# Reading a minibinder interface on a DUF4398 protein

The surface this binder covers is a group of helices and neighbouring loops on a DUF4398 domain-containing protein from a Calditrichota bacterium. The binder is a helical protein of 94 residues. All structures here are predicted, and every outcome is computed from them rather than measured.

Target sequence: MKRFYGSRGRWLLLLGALFLGGCQLSQTQPGPWVPVLENASFHFLNDAVNRSVMQVEETREMLHSGESGKAGEVLDEALLSLLKLQHYYLPVTEARQLIYDADRLYYLKASSETLEKLLAAKEKLIEVSNHNGEGVKKSVKEAILMIEDLQVAIESNPAIVAEKFRAVGERINLMAIKGELILGSGVLPEDD

Starting binder: DELDRLFSFENPEEERLEDFQVVFEHDMLSFFLENPDATREEALAYVKKAYREDKKLFPKVKVSKKLKRKLRKYFRRLWRKHDAKKKKRKAKRR

Modelled complex:
């Protein structure tokens, strides 16, 4: 379960908070803290879901009125958006969360758990690679290499770990932003 | 397909330019999603501020006339969608 807790979700604060390990409202208890979904990410997800629902409703109306060709086109658009959500955006945001969790675990001196979270993040990125085209596959390969550099730094060079976490965080956040832009832009009115 | 386009650059300068464009467009889009009742004046003020802040993240990027036109077009399309939604909500509440 994710919540918003008064975050002032400016785009710069979003990037800074992720990369600097910003402390959201969290429980003081021993388990991993539960991250707060940032306002911007929630709005993108909510908008994408609502648009797909509207497109399915439009499809039903067009089928009822005998416009089956147009209905098929609208449904295809909804399907493409949902597939990008399922096979790109959600697993990218899960990887981002795992990287953020790893960053906090490292700060708390839980190195074994840190490495486990980074491994899980790589597994999510492999899922992304398996379901997407060559541009995304190249981006995922680069992100995985950066995570592997971070894993090495954790084991052998603590002085650069913060820098490596920042680099990985910036990379994964850019991947998430690109997904949000594609999903959130949808079909915009033309200038004519 | 569109995702693959956003990741397929071998030239670092083109990649940074694309990344700047993506971040700035994302800032515009997120503003309208977070501020459903914003006026055009408020949106323009935010975009001006966001542009300056995003340039700090991408200090080496030079924004060509072609890119400026593209960004203005994107803003206008976002505004039209936003304004239509705002008018529709007001009509339903009455």
């Amino acid at each position: 379960m994710k919540r918003f807790y008064g975050s002032r979700g400016r785009w710069l604060l979003l990037l800074g908070a992720l990369f600097l390990g910003g402390c959201q409202l969290s429980q003081t208890q021993p388990g991993p803290w539960v991250p707060v979904l940032e306002n911007a990410s929630f709005h993108f997800l909510n908008d994408a879901v609502n648009r797909s629902v509207m497109q399915v409703e439009e499809t039903r109306e067009m089928l009822h009125s005998g416009e089956s060709g147009k209905a098929g086109e609208v449904l295809d658009e909804a399907l493409l958006s949902l597939l990008k959500l399922q096979h790109y955006y959600l697993p990218v945001t899960e990887a981002r969360q795992l990287i953020y969790d790893a960053d906090r675990l490292y700060y708390l001196k839980a190195s074994s758990e840190t490495l486990e979270k980074l491994l899980a993040a790589k597994e999510k990125l492999i899922e992304v690679s398996n379901h997407n085209g060559e541009g995304v596959k190249k981006s995922v390969k680069e992100a995985i290499l950066m995570i592997e550099d971070l894993q090495v730094a954790i084991e052998s060079n603590p002085a650069i770990v913060a820098e490596k976490f920042r680099a990985v965080g910036e990379r994964i956040n850019l991947m998430a932003i690109k997904g949000e832009l594609i999903l959130g832009s949808g079909v915009l009115p033309e200038d004519d | 397909d569109e995702l693959d386009r956003l990741f397929s650059f071998e030239n670092p300068e083109e990649e940074r330019l694309e990344d700047f464009q993506v971040v700035f467009e994302h800032d515009m889009l997120s503003f309208f999603l977070e501020n459903p009742d914003a006026t055009r004046e408020e949106a323009l003020a935010y975009v001006k501020k966001a542009y300056r802040e995003d340039k700090k993240l991408f200090p080496k990027v030079k924004v060509s006339k072609k890119l400026k036109r593209k960004l203005r077009k994107y803003f206008r399309r976002l505004w039209r969608k936003h304004d239509a939604k705002k008018k529709k909500r007001k009509a339903k509440r009455r």

Mutations are always in the binder. Each mutant is made from, and compared with, the working design, meaning the best one so far.

## Mutant 1

Q: Binder L3, in helix 1, rests against target Y88 and I182. H26, in helix 2, contacts target F44 and I177 and hydrogen-bonds to E180. What does L3A+H26E do?

A: It ranks far worse, and the binder cannot be placed reliably. Alanine probably gives up hydrophobic contact, while glutamate may repel target E180.

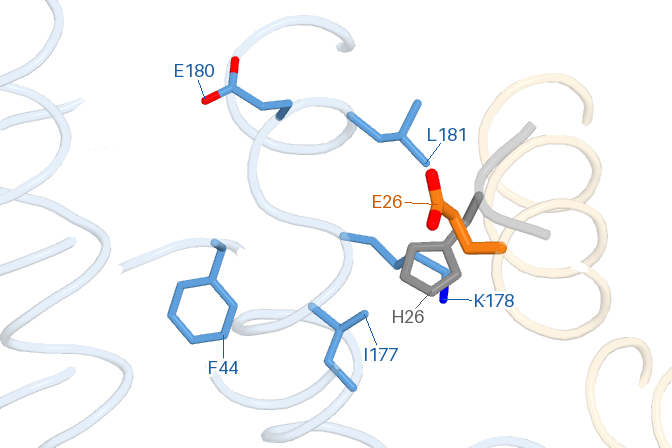
H26E near target F44, I177 and E180, with the old side chain gray, the new one orange and target residues blue. Each close-up shows one of several predicted models, with close polar atoms joined by dashes; the discussion ignores those that don't recur across predictions.

## Mutant 2

Q: L6 lies against target K178 and I182, its backbone hydrogen-bonding to K178. D27 grazes target W11, and L33 covers target H43, F44 and D47. How does L6W+D27N+L33E fare?

A: Predicted binding is much worse, again with no dependable placement. Tryptophan may crowd its site, and glutamate would bring negative charge beside target D47.

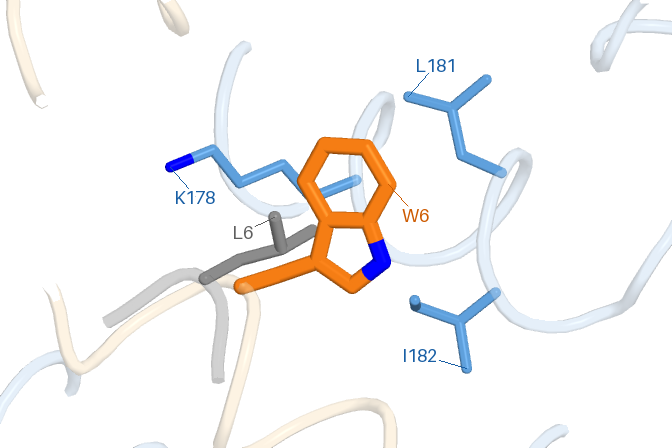
L6W beside target K178, L181 and I182.

## Mutant 3

Q: D4, in helix 1, hydrogen-bonds to the backbone of target G135 and V136, while D27 only brushes target W11. What follows from D4E+D27S?

A: The modelled interface improves, and this becomes the working design. E4 keeps those bonds and also reaches the backbone of target G133, and binder L3 gains target V136. S27 just skims target R8. Glutamate's extra length plausibly helps, though the mutations are not tested separately.

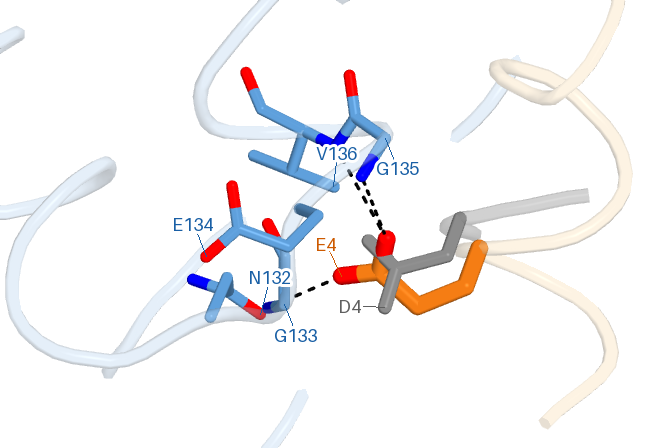
D4E at target G133, G135 and V136.

## Mutant 4

Q: In helix 2, E25 touches target L181 and S30 touches target F44. L57, in helix 3, meets target R8 and G9. What about E25K+S30V+L57S?

A: This mutant is predicted to bind better, so all three mutations join the working design. K25 retains target L181, V30 spans target A40 and F44, and S57 grazes target L12. Binder V23 gains target W11, while E34 loosens from target A40. Valine may suit the nonpolar patch better than serine, but credit belongs to the set.

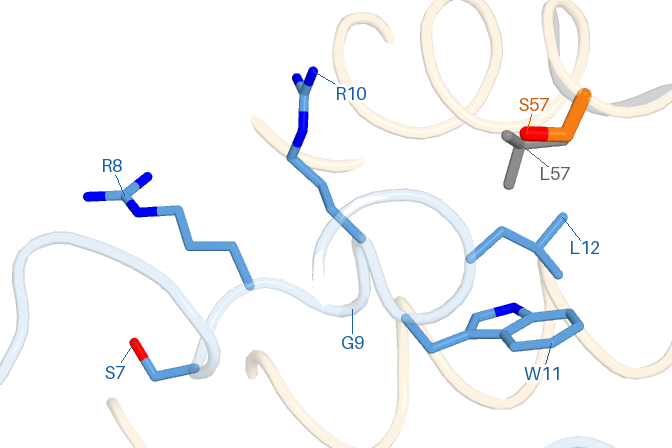
L57S near target R8, G9 and L12.

## Mutant 5

Q: L29 sits among target F44, L181 and G184, and L33 against target H43 and F44. R80, in helix 4, grips target P189, E190 and D192. How does L29F+L33K+R80K compare?

A: It ranks far worse. The binder moves, F29 trades target L181 and G184 for V187, and K80 has no lasting partner. K33 forms a salt bridge with target D47 but leaves F44. The new charge pair seems unable to offset the lost contacts.

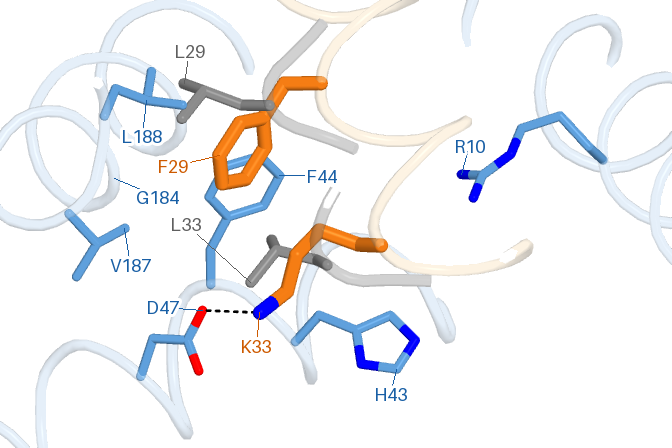
L29F+L33K around target H43, F44, D47 and V187.

## Mutant 6

Q: E4 bonds to the backbone of target G133, G135 and V136, and H26 to target E180. What happens with E4D+H26R?

A: The modelled interface deteriorates sharply. R26 makes salt bridges with target E38 and E180, yet the binder shifts and its Y74 loses a hydrogen bond to target S185. D4 no longer bonds to target G133. Arginine may be too long to preserve the original seating.

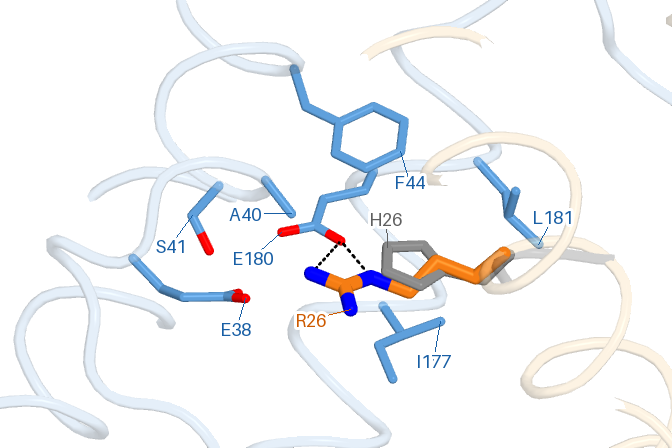
H26R near target E38, F44 and E180, with the earlier binder superimposed.

## Mutant 7

Q: V30 lies against target A40 and F44, whereas Y46, in helix 3, now has no consistent partner. What is the effect of V30D+Y46K?

A: The mutant is predicted to bind far worse. D30 hydrogen-bonds to target H43 but loses A40, and K46 approaches the likewise positive target R8. The binder repositions, weakening helix 4's hold on target P189. Both charges look poorly placed.

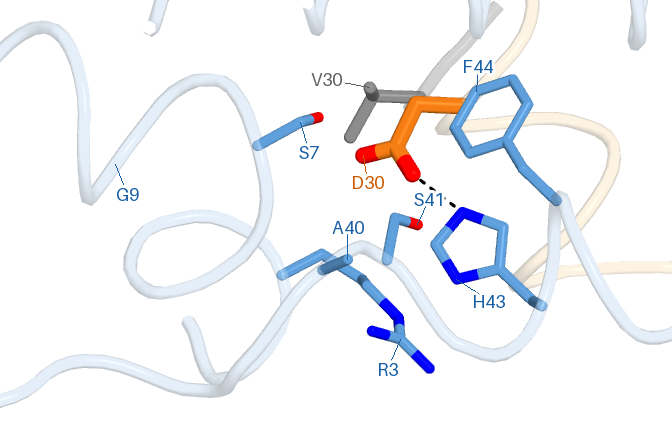
V30D beside target A40, H43 and F44.

## Mutant 8

Q: E4 hydrogen-bonds along the target's G133–V136 backbone, and R76, in helix 4, makes no regular contact. Where does E4L+R76Y land?

A: It ranks much worse. L4 only grazes target G135, Y76 finds no partner, and the displaced binder's F7 loses target M175. Leucine's side chain cannot accept hydrogen bonds, which probably loosens helix 1.

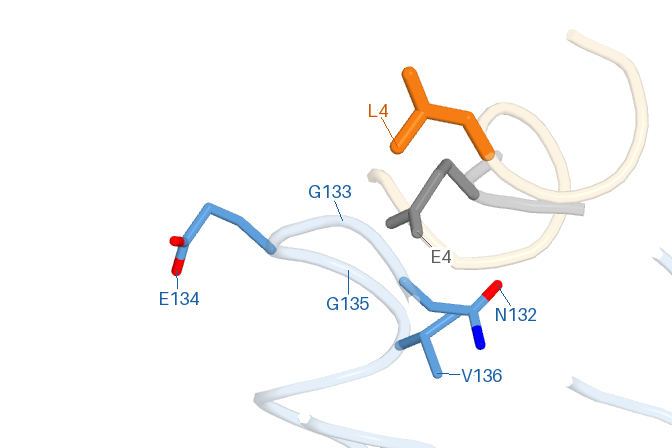
E4L near target G133, G135 and V136.

## Mutant 9

Q: F7, in helix 1, nestles among target Y88, G135, V136, S139, M175 and K178. R80 holds the target's C-terminal tail. What does F7D+R80Y do?

A: Predicted binding is worse, and the binder settles differently. D7 pairs with target K178 but gives up Y88, V136 and M175, while Y80 lets go of the tail. A small charged group likely fills this largely hydrophobic pocket poorly.

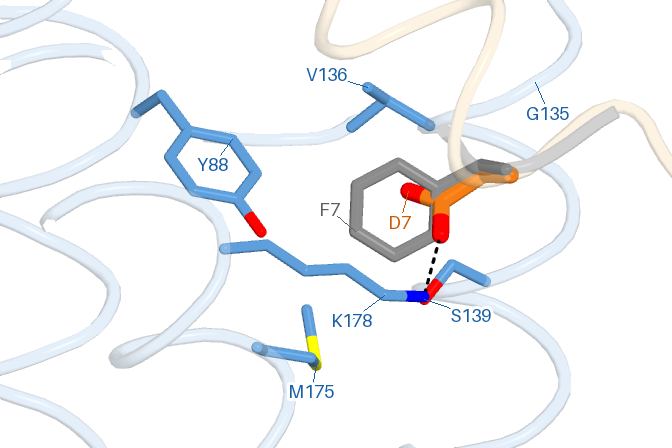
F7D among target Y88, V136, M175 and K178.

## Mutant 10

Q: F7 occupies that same pocket, and Y46 is not engaged with the target. How does F7I+Y46T perform?

A: The modelled interface deteriorates. I7 keeps the pocket contacts except target M175, binder L6 loses its packing against target K178, and T46 stays unengaged. Hydrophobicity alone may be insufficient without the ring's reach, though Y46T could also contribute.

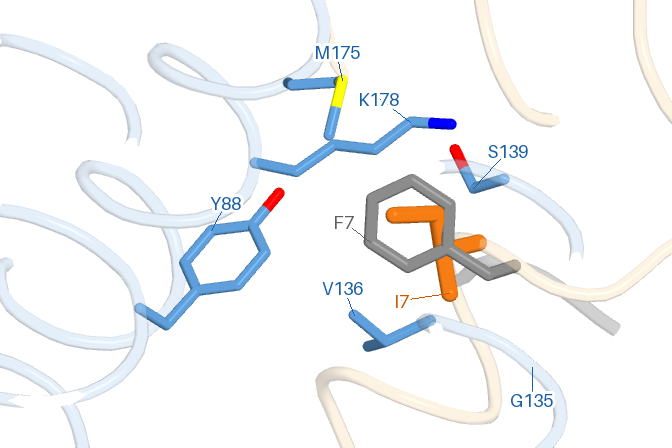
F7I among target Y88, V136, S139 and M175.

## Mutant 11

Q: Neither S27, in helix 2, nor D54, in helix 3, touches the target consistently. What comes of S27L+D54Y?

A: This mutant ranks far worse. L27 remains free, while Y54 meets target W11 and L15. The binder shifts, separating its V23 from target W11 and its F7 from target M175. The tyrosine may gain its contacts at the expense of established ones.

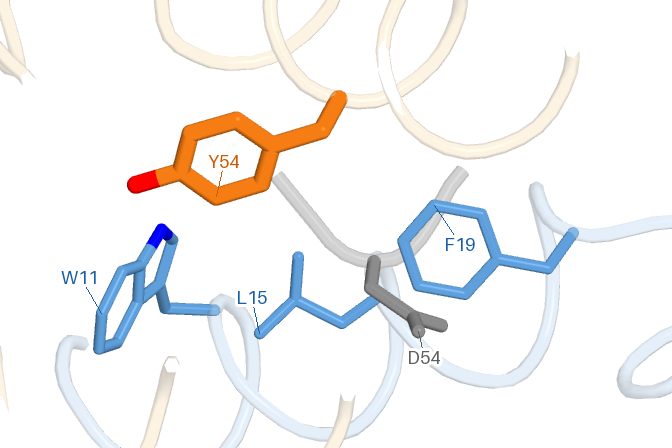
D54Y near target W11, L15 and F19, with the earlier binder superimposed.

## Mutant 12

Q: S57 brushes target L12, and K85, in helix 4, forms a salt bridge with target D47. What about S57H+K85Y?

A: It is predicted to bind worse. H57 touches target P32, Y85 has no stable partner, and the binder moves, taking its L29 off target L181. Losing the charge pair is a plausible contributor.

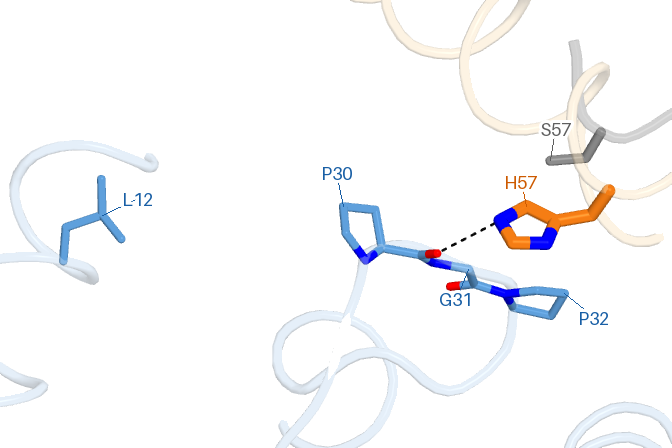
S57H near target L12 and P32.

## Mutant 13

Q: L3 contacts target Y88, V136 and I182, E4 bonds to the target's G133–V136 backbone, and E34 skims target N39, A40 and H43. How does L3F+E4D+E34K compare?

A: It ranks worse. F3 adds target K84, K178 and G179, but D4 loses the bond to target G133, and K34 stays peripheral. As the binder shifts, its F7 leaves target M175. The larger ring may unseat its neighbours, or the shorter acid may be responsible.

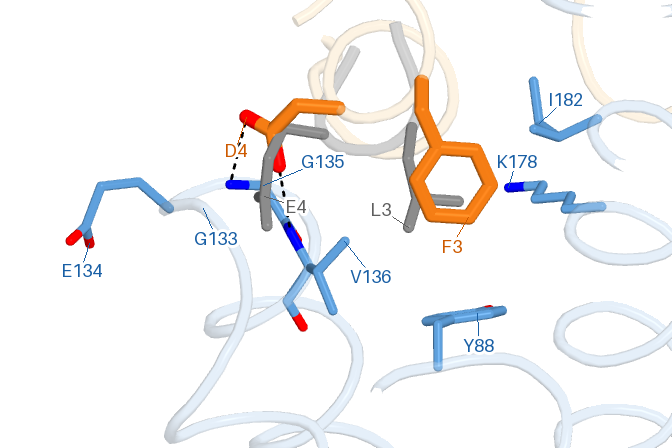
L3F+E4D near target Y88, G133, V136 and I182.

## Mutant 14

Q: L29 meets target F44, L181 and G184. In helix 4, Y74 hydrogen-bonds to target S185 and touches L188, while R80 holds the tail. What follows from L29F+Y74S+R80F?

A: The modelled interface deteriorates. With the binder repositioned, F29 keeps only target F44, and neither S74 nor F80 stays in contact. As in mutant 5, phenylalanine seems a poor fit at 29, although both mutants also remove R80.

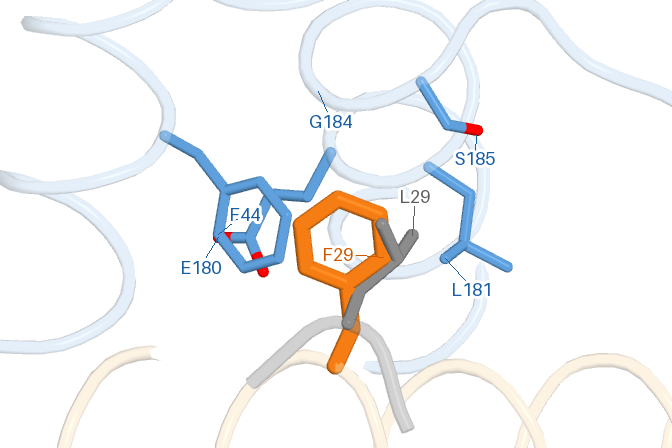
L29F beside target F44, L181 and G184.

## Mutant 15

Q: K25 touches target L181, and S27 is unengaged. K81, in helix 4, rests against target P189 near the positive R51. What does K25F+S27E+K81E do?

A: Predicted binding is worse. F25 extends to target L188 and P189, but neither glutamate finds a steady partner. The binder shifts and its R77 loses those same tail residues, suggesting that the ring competes for them. Removing the like charge near target R51 yields no salt bridge.

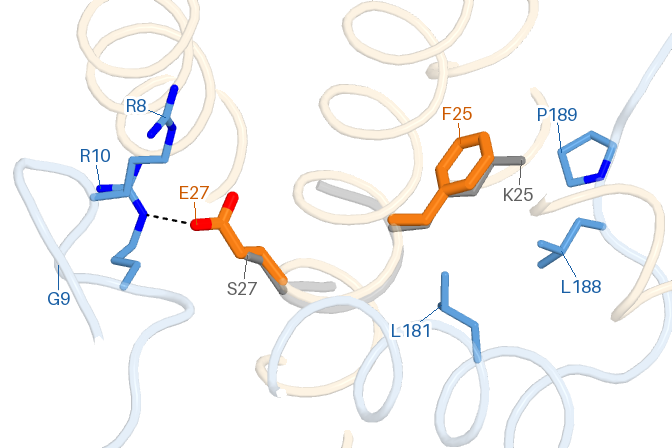
K25F+S27E with target R8, L181, L188 and P189.

## Mutant 16

Q: E4 bonds to target G133, G135 and V136, while E34 lightly touches target N39, A40 and H43. How does E4Y+E34G fare?

A: It ranks much worse. Y4 merely grazes target G135, G34 is out of contact, and the binder moves. Tyrosine apparently cannot replace the carboxylate's backbone bonds, and glycine may also destabilise helix 2.

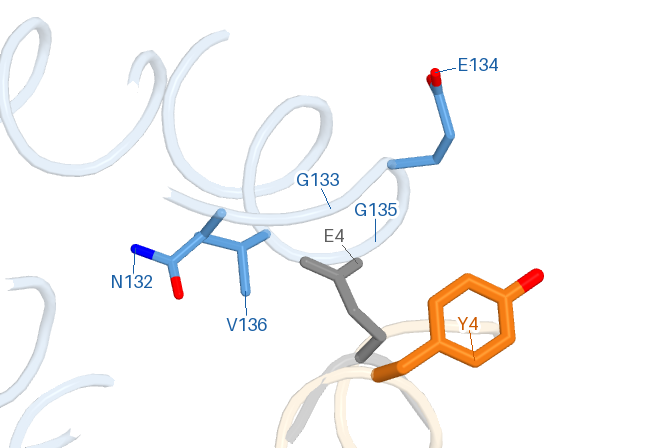
E4Y near target G133, G135 and V136.

## What the target wants

The best design is mutant 4, carrying D4E+E25K+D27S+S30V+L57S. It ranks far better than the start, and its interface is predicted with confidence.

Final binder: DELERLFSFENPEEERLEDFQVVFKHSMLVFFLENPDATREEALAYVKKAYREDKKSFPKVKVSKKLKRKLRKYFRRLWRKHDAKKKKRKAKRR

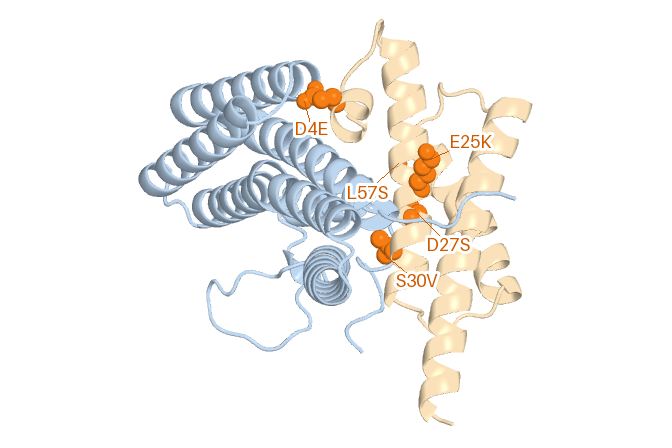
The final complex, with the target pale blue, the binder pale orange and side chains that differ from the start as orange spheres.

Every mutant combines mutations, so preferences at single positions are inferences. In helix 1, the predictions favor glutamate at 4 for the target's G133–V136 backbone, phenylalanine at 7 for the pocket lined by target Y88 and M175, and leucines at 3 and 6 against target I182.

In helix 2, they favor aliphatic side chains around target F44 (binder L29, V30 and L33) and histidine at 26 for target E180. In helix 4, they favor keeping Y74, R77 and R80 along the target's S185–D192 stretch, and K85 opposite target D47.

The predictions argue against charges at binder positions 7, 30 and 33, non-acidic residues at 4, and added aromatic bulk at 3, 6, 25, 29 or 54. A new salt bridge or a wider contact is not expected to help when it pulls the rest of the binder out of place.